# A helical minibinder against a Myxococcota macro domain

We start with a 65-residue binder that lays two of its three helices against the target, a macro domain-containing protein from Myxococcota. Every structure here is a model, and every effect on binding comes from computation rather than experiment.

The target: MPTLFTKGDLFNEPGISAFAHGCDCAGGMSAGVAAAFKKRWPRMFEEYAVRCQDGRFKLGDVFVWNEGKETVFNLAIQEHWKKKAKYPALVTALEKMLPLAEAAGIETIGLPRIGAGLGGLDFPRVKRILTDVAAGSRVALVVFDQYIRKAPPAAT

The starting binder: DDEDEDAELKFRFGQILKELFEYAEKNKDKKLAELVNEAIFEFEQNGDIYNMEALEKVLKYLKSQ

The binder's first helix runs along the target's loop from Trp81 to Lys84 and reaches Ser30 and Ala31. Its second helix covers the target's Gly32, Val33 and Tyr147, and there its Glu44 hydrogen bonds to the backbone of Val33 and Leu118. Its acidic N-terminus lies beside the target's Asp122.

Edits always refer to the binder. We compare each mutant with the best design so far, which we'll call the template.

## The two contact helices and the N-terminus

We begin with F11Y/F21H, both in the first helix. Phe11 rests against the target's Lys83, Lys84 and Gly120, and Phe21 against its Ser30 and Ala31. The pair is expected to strengthen the complex, so this mutant becomes the template. Tyr11 keeps Lys84 and Gly120, and His21 keeps Ala31. The binder's Glu22 now reaches Trp81, while Glu44 loses a backbone hydrogen bond to Arg113. More polar rings may suit these loops, but this mutant cannot tell us which edit matters.

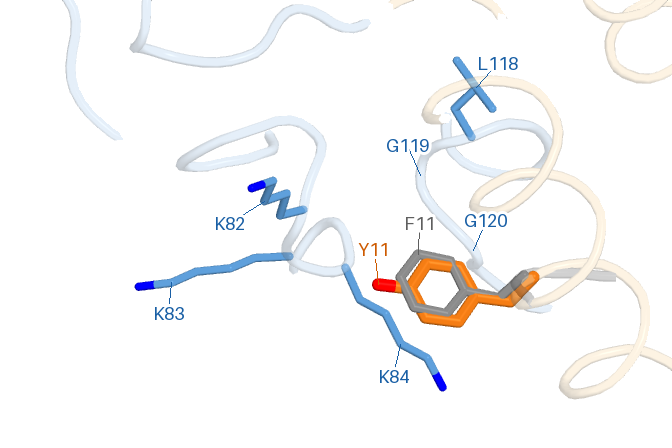
F11Y beside target residues Lys82 to Lys84 and Leu118 to Gly120, with the old side chain in gray, the new one in orange and the target in blue. Here and below, any dashes link polar atoms that lie close in one sampled model; a bond that most other predictions lack is treated as absent in the text.

Next is N37S, in the second helix, where Asn37 hydrogen bonds to the backbone of the target's Gly32. For predicted binding, the edit is inconsequential, and we keep the template. Serine preserves that bond, adds a backbone-to-backbone one and touches Ala31, while the binder's His21 reaches Ser30. Either small polar side chain seems able to serve this exposed stretch of backbone.

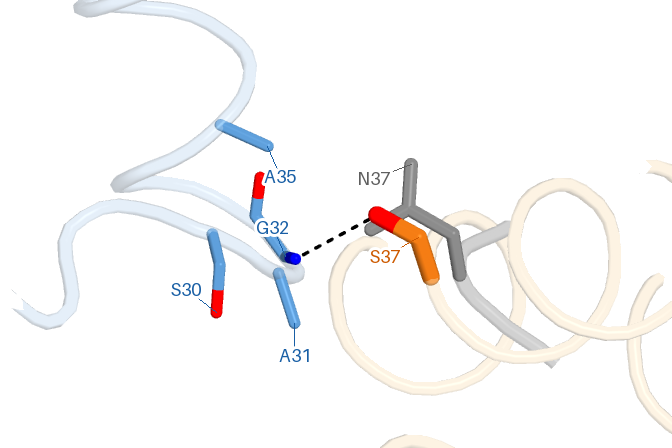
N37S with the target's Ser30, Ala31, Gly32 and Ala35.

Now take Q15N. In the first helix, Gln15 lies against the target's Trp81 and hydrogen bonds to its backbone. With this edit, the binder likely ranks below the template, so glutamine stays. Asn15 makes no lasting contact, and the binder's Glu19 also lets go of Trp81. Lys18 finds backbone hydrogen bonds to Trp81 and Leu118, and Glu22 pairs with the target's Lys82, apparently without making up the loss. Asparagine has the same amide on a stem one carbon shorter, so the problem is probably reach.

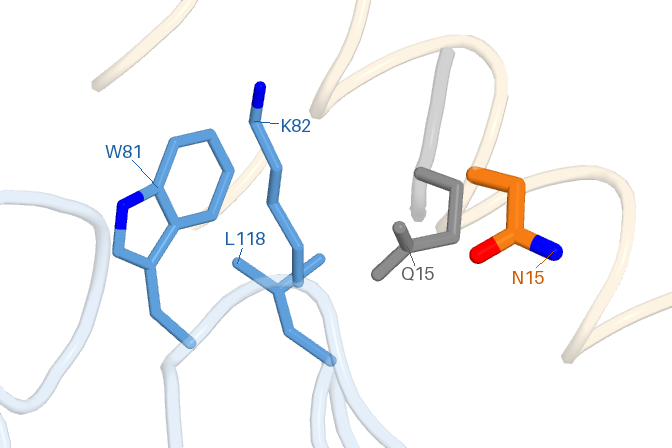
Q15N with the target's Trp81, Lys82 and Leu118.

E3W takes us to the N-terminal loop, where Glu3 only grazes the target's Asp122 and Pro124. We expect it to leave the complex about as strong as before, and the template stands. Tryptophan skims the same residues just as lightly. A large ring presumably gains little without a surface to bury itself against.

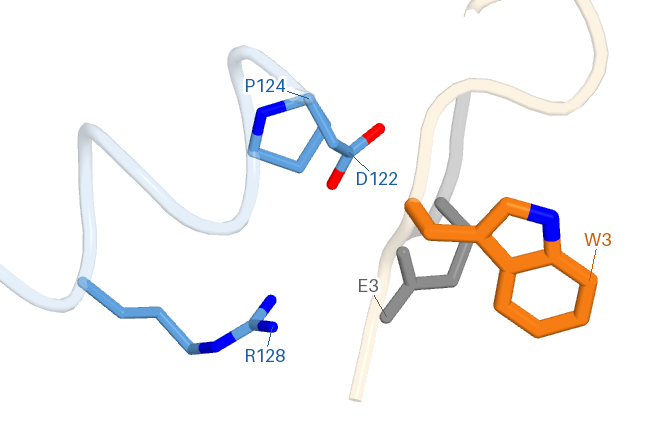
E3W near the target's Asp122, Pro124 and Arg128.

R12K swaps one positive side chain for another in the first helix, where Arg12 has no persistent contact with the target. The edit is predicted to benefit binding, and it joins the template. Lys12 doesn't engage the target either, so the contacts offer no explanation. An indirect effect on the helix is possible.

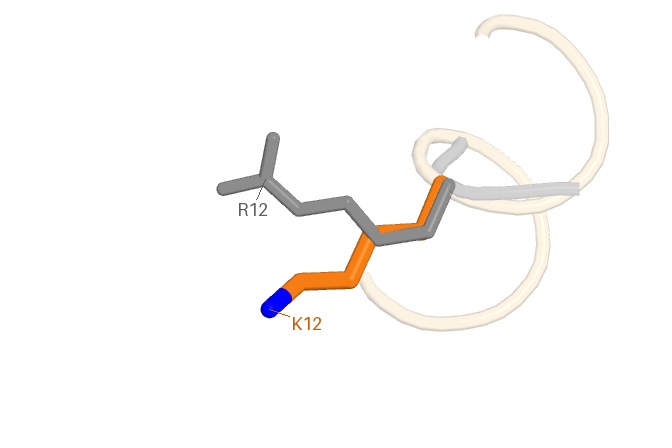
R12K, with no target residue near enough to be drawn.

At the end of the second helix we try Q45M. Gln45 sits against the target's Val33 and Tyr147. With methionine, the binder likely ranks above the template, and we carry this edit forward too. Met45 has the same neighbors, but offers them a flexible, nonpolar side chain in place of an amide. That plausibly suits a valine and an aromatic ring better, since it avoids covering a polar group that has no hydrogen-bond partner on the target.

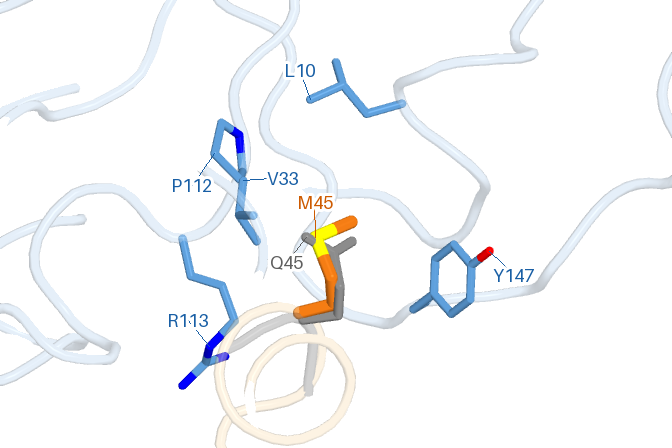
Q45M among the target's Leu10, Val33, Pro112, Arg113 and Tyr147.

N37S comes up again, now with Lys12 and Met45 in place, and Asn37 still bonded to the backbone of the target's Gly32. The complex is expected to be essentially unchanged in strength, so Asn37 stays. As before, serine keeps the bond, adds one between backbones and meets Ala31, while His21 touches Ser30. Extra contacts evidently need not add up to a better design.

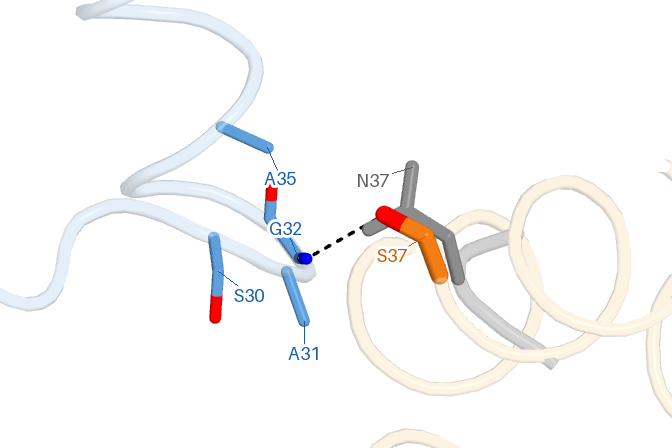
N37S on the updated template, with the target's Ser30, Ala31, Gly32 and Ala35.

## The first helix near Arg113, and the surface around Val33

K10E reverses a charge in the first helix. Lys10 sits close to the target's Arg113, positive beside positive. For predicted binding, the edit is very harmful, and we keep the lysine. Glu10 forms no salt bridge with Arg113, nor any other lasting contact. The binder's Asp4 comes away from Asp122 and Pro124, while Glu44 regains its backbone bond to Arg113.

These contacts don't account for so large a drop. One possibility is that Lys10 offsets the binder's very acidic N-terminal stretch, and that another negative charge unsettles this end of the helix.

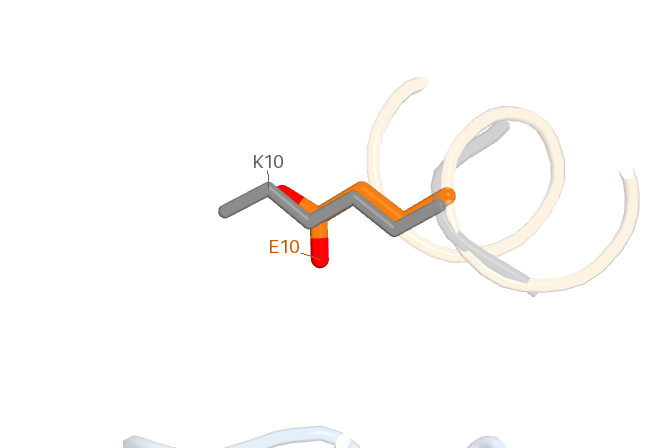
K10E, with no target residue close enough to appear.

F41L concerns the second helix, where Phe41 spreads across the target's Gly32, Val33, Ala36 and Tyr147. With leucine, the binder likely ranks alongside the template, which we retain. Leu41 holds on to Gly32 and Val33 but no longer reaches Ala36 or Tyr147. This suggests that nonpolar cover over the nearer part of the patch is enough.

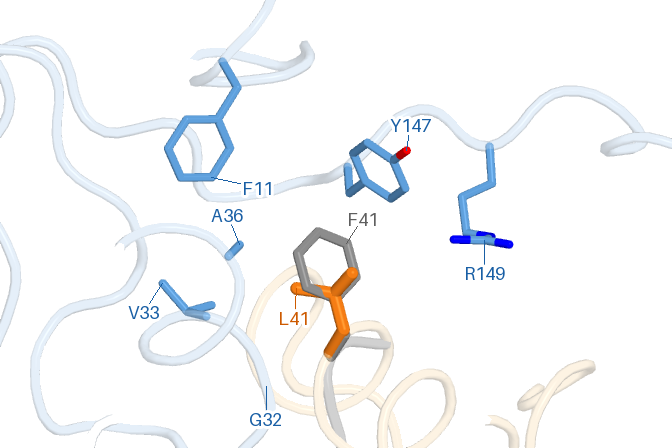
F41L with the target's Phe11, Gly32, Val33, Ala36, Tyr147 and Arg149.

## Between Ser30 and Trp81

K18M/N37S edits both contact helices. Lys18 hydrogen bonds to the target's Ser30 and lies along Ala31, Trp81 and Leu118, while Asn37 bonds to the Gly32 backbone. The pair is expected to make no real difference to the complex, and neither edit is kept. Met18 stays against Trp81 and Leu118 but gives up Ser30 and Ala31. Ser37 touches Ala31 and keeps the bond to Gly32. Each replacement seems to preserve enough of the old residue's role.

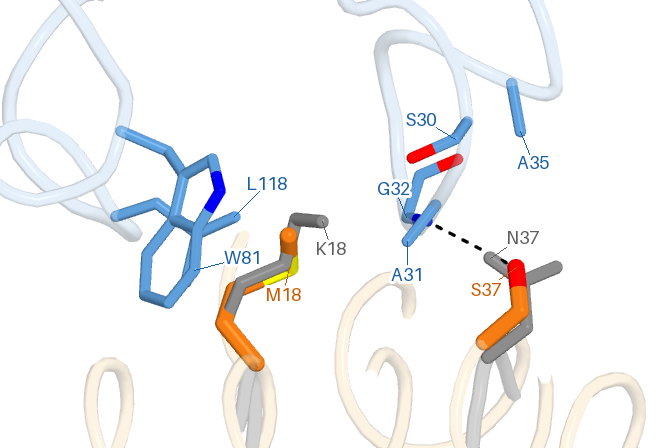
K18M/N37S with the target's Ser30 to Gly32, Ala35, Trp81 and Leu118.

Then we have K18M alone, taking away the amine that bonds to the target's Ser30. Its predicted effect on binding is negligible, so the template is unchanged. Methionine cannot replace that bond, but it does cover Ala31, Trp81 and Leu118. We can infer that much of what lysine offers here is its long hydrocarbon stem, which methionine mimics well.

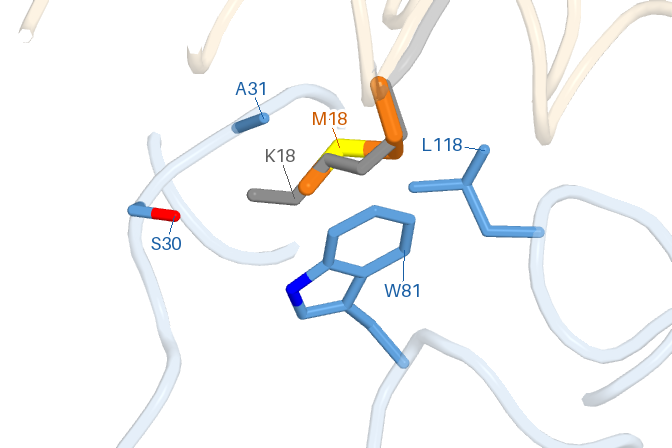
K18M with the target's Ser30, Ala31, Trp81 and Leu118.

K18M/L59I combines that same swap with one in the third helix, where Leu59 lies clear of the target. This mutant likely ranks level with the template, and we adopt neither edit. Met18 again meets Ala31, Trp81 and Leu118, and Ile59 stays out of the interface. Since K18M alone looks neutral, the conservative change at position 59 probably is too.

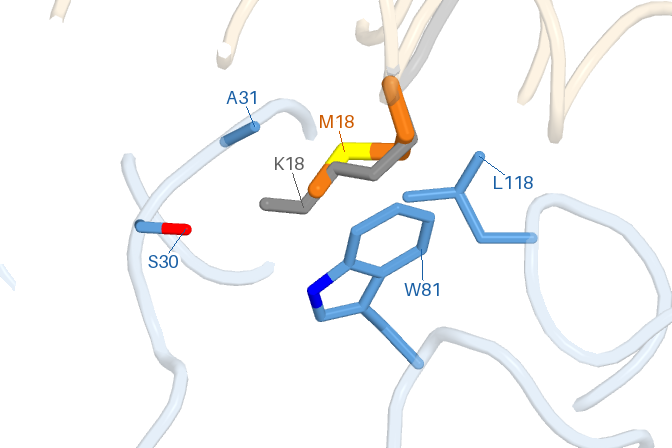
The K18M edit of this pair, beside the target's Ser30, Ala31, Trp81 and Leu118.

## From the N-terminal loop along the first helix

With D4S we return to the N-terminal loop. Asp4 touches the target's Pro124 and makes a backbone hydrogen bond to Asp122, which puts their negative charges close together. The edit is expected to leave the strength of the complex much as it is, and Asp4 stays. Ser4 merely brushes Asp122, and the binder's Ala7 moves against that residue. Relief from repulsion may cancel the lost contacts, or this loop may simply contribute little. Either way, losing Asp4's contacts seems insufficient to explain K10E.

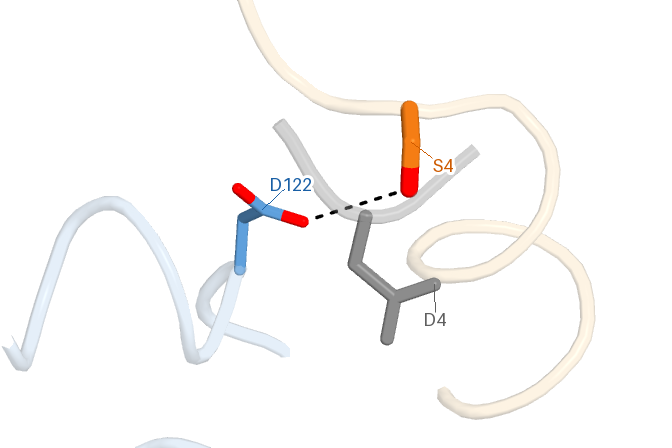
D4S near the target's Asp122, with the old binder laid onto the new pose.

Y11F undoes one of our first edits. In the current template, Tyr11 lies against the target's Lys84 and Gly120 and hydrogen bonds to the backbone of Lys82. For predicted binding, the reversal hardly matters, and we keep tyrosine. Phe11 loses the hydrogen bond but touches Lys83 as well as Lys84 and Gly120. The ring therefore seems to matter more than the hydroxyl. That points toward F21H as the source of the first gain, although the template has changed since then.

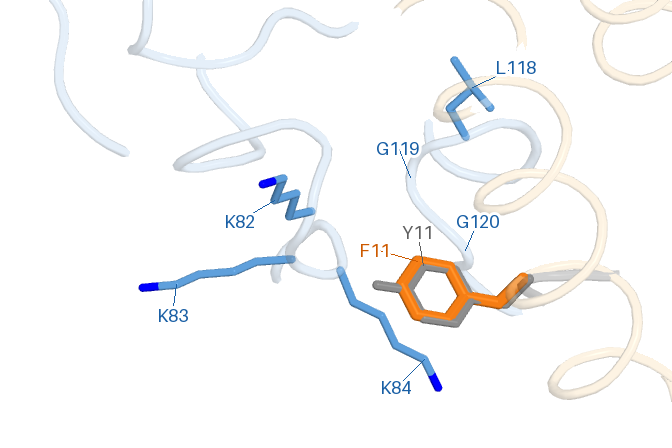
Y11F between the target's Lys82 to Lys84 and Leu118 to Gly120.

E19V sits further along the helix, where Glu19 leans on the target's Trp81. With valine, the binder likely ranks about even with the template, so the edit is not carried forward. Val19 touches the same tryptophan. The contact apparently needs no carboxylate, and making it more hydrophobic brings no clear reward.

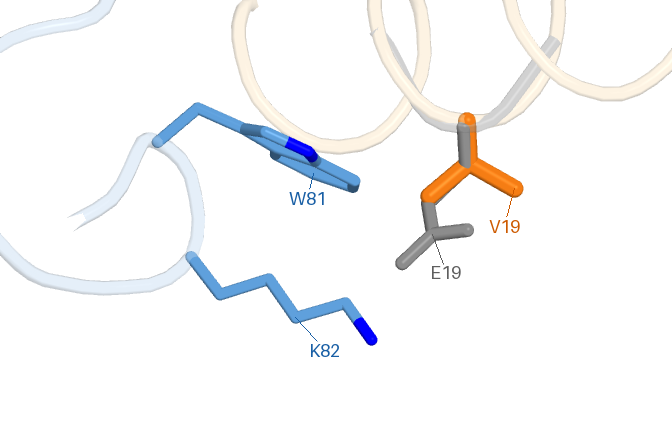
E19V beside the target's Trp81 and Lys82.

Now consider H21Y, with His21 resting on the target's Ala31. This edit is expected to weaken the complex, and histidine stays. Tyr21 keeps Ala31 and even adds a hydrogen bond to the backbone of Ser30. Further back along the helix, though, Glu8 loses its salt bridge to the target's Lys84, and Gln15 loses its hold on Trp81. The larger ring may shift the helix, buying a local bond at the cost of distant ones. A preference for a compact ring would also fit the earlier move away from phenylalanine.

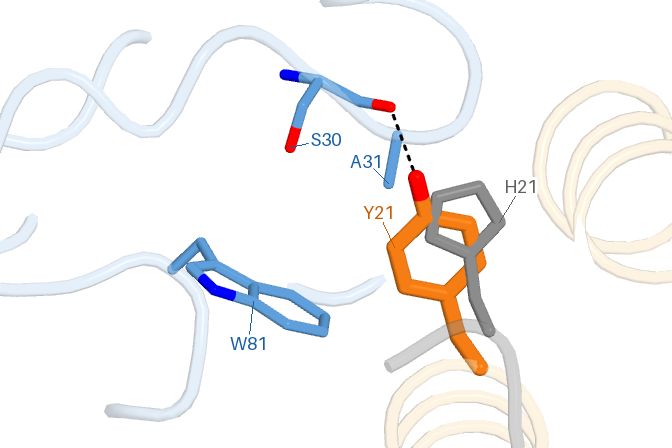
H21Y with the target's Ser30, Ala31 and Trp81.

K10E/E25A changes Lys10, near the target's Arg113, together with Glu25, which makes no lasting contact from the far end of the helix. The pair is predicted to harm binding severely, and the template stands. Glu10 only grazes Arg113, and Ala25 stays out of contact. Asp4 again loses its backbone bond to Asp122 and its contact with Pro124, and Lys18 loses its bond to Ser30. K10E alone gives a similarly large drop, so it is the probable cause, and removing a distant negative charge does not rescue it.

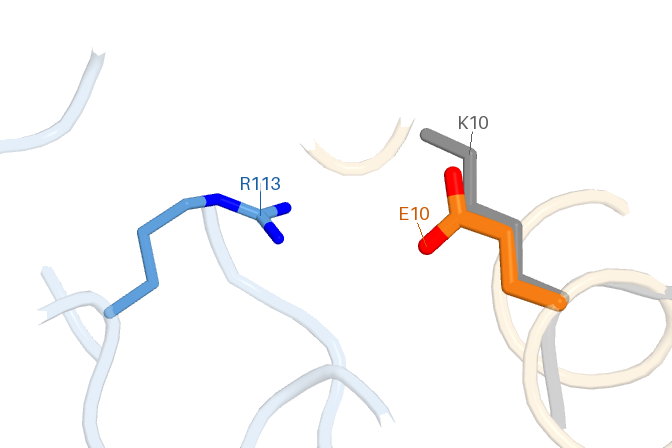
The K10E edit of this pair, with the target's Arg113.

E19K reverses the charge of Glu19, the residue leaning on the target's Trp81. This mutant likely ranks with the template, and we leave Glu19 in place. Lys19 maintains the tryptophan contact. With acidic, basic and nonpolar side chains all faring alike, this position appears to ask for little beyond some carbon against the ring.

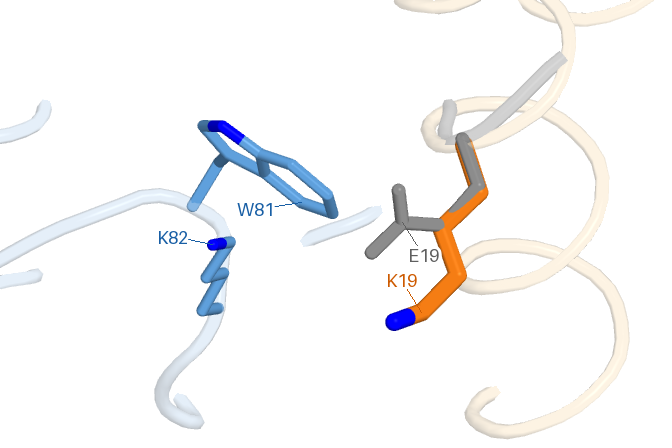
E19K beside the target's Trp81 and Lys82.

## The whole interface

The best design carries F11Y/R12K/F21H/Q45M. It is predicted to bind far better than the starting design, and its modelled interface is a confident one.

Its sequence: DDEDEDAELKYKFGQILKELHEYAEKNKDKKLAELVNEAIFEFEMNGDIYNMEALEKVLKYLKSQ

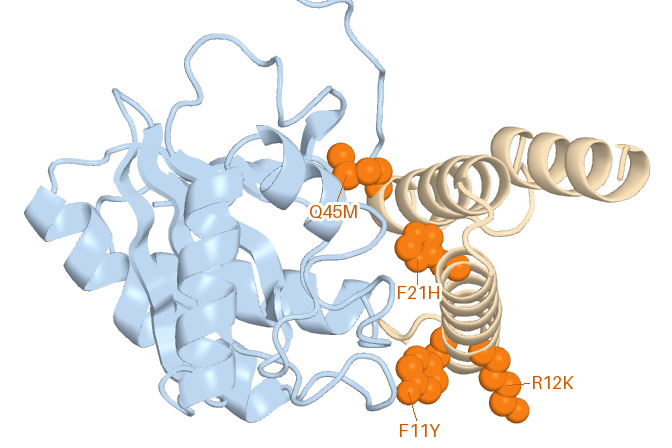
The final complex, with the target in pale blue, the binder in pale orange and the side chains that differ from the start as orange spheres.

So what does this target want from a binder? Along the first helix, the predictions favor an aromatic ring at position 11, glutamine's reach to the target's Trp81 backbone at 15, a long side chain at 18 and a compact histidine at 21. They also favor lysine over glutamate at 10 and over arginine at 12, for reasons the contacts leave open.

Along the second helix, they favor methionine at 45 against the target's Val33 and Tyr147. They accept phenylalanine or leucine at 41, and asparagine or serine at 37 facing the Gly32 backbone. The binder's Glu38, Ile40, Phe43, Glu44 and Asn46 also line the modelled interface, but we have no mutants to tell us how much each matters.

Positions 3, 4 and 19 appear tolerant and offer little gain. The edits the predictions warn against are shortening Gln15, enlarging His21 to tyrosine and, above all, turning Lys10 into glutamate, however inviting the target's nearby arginine looks.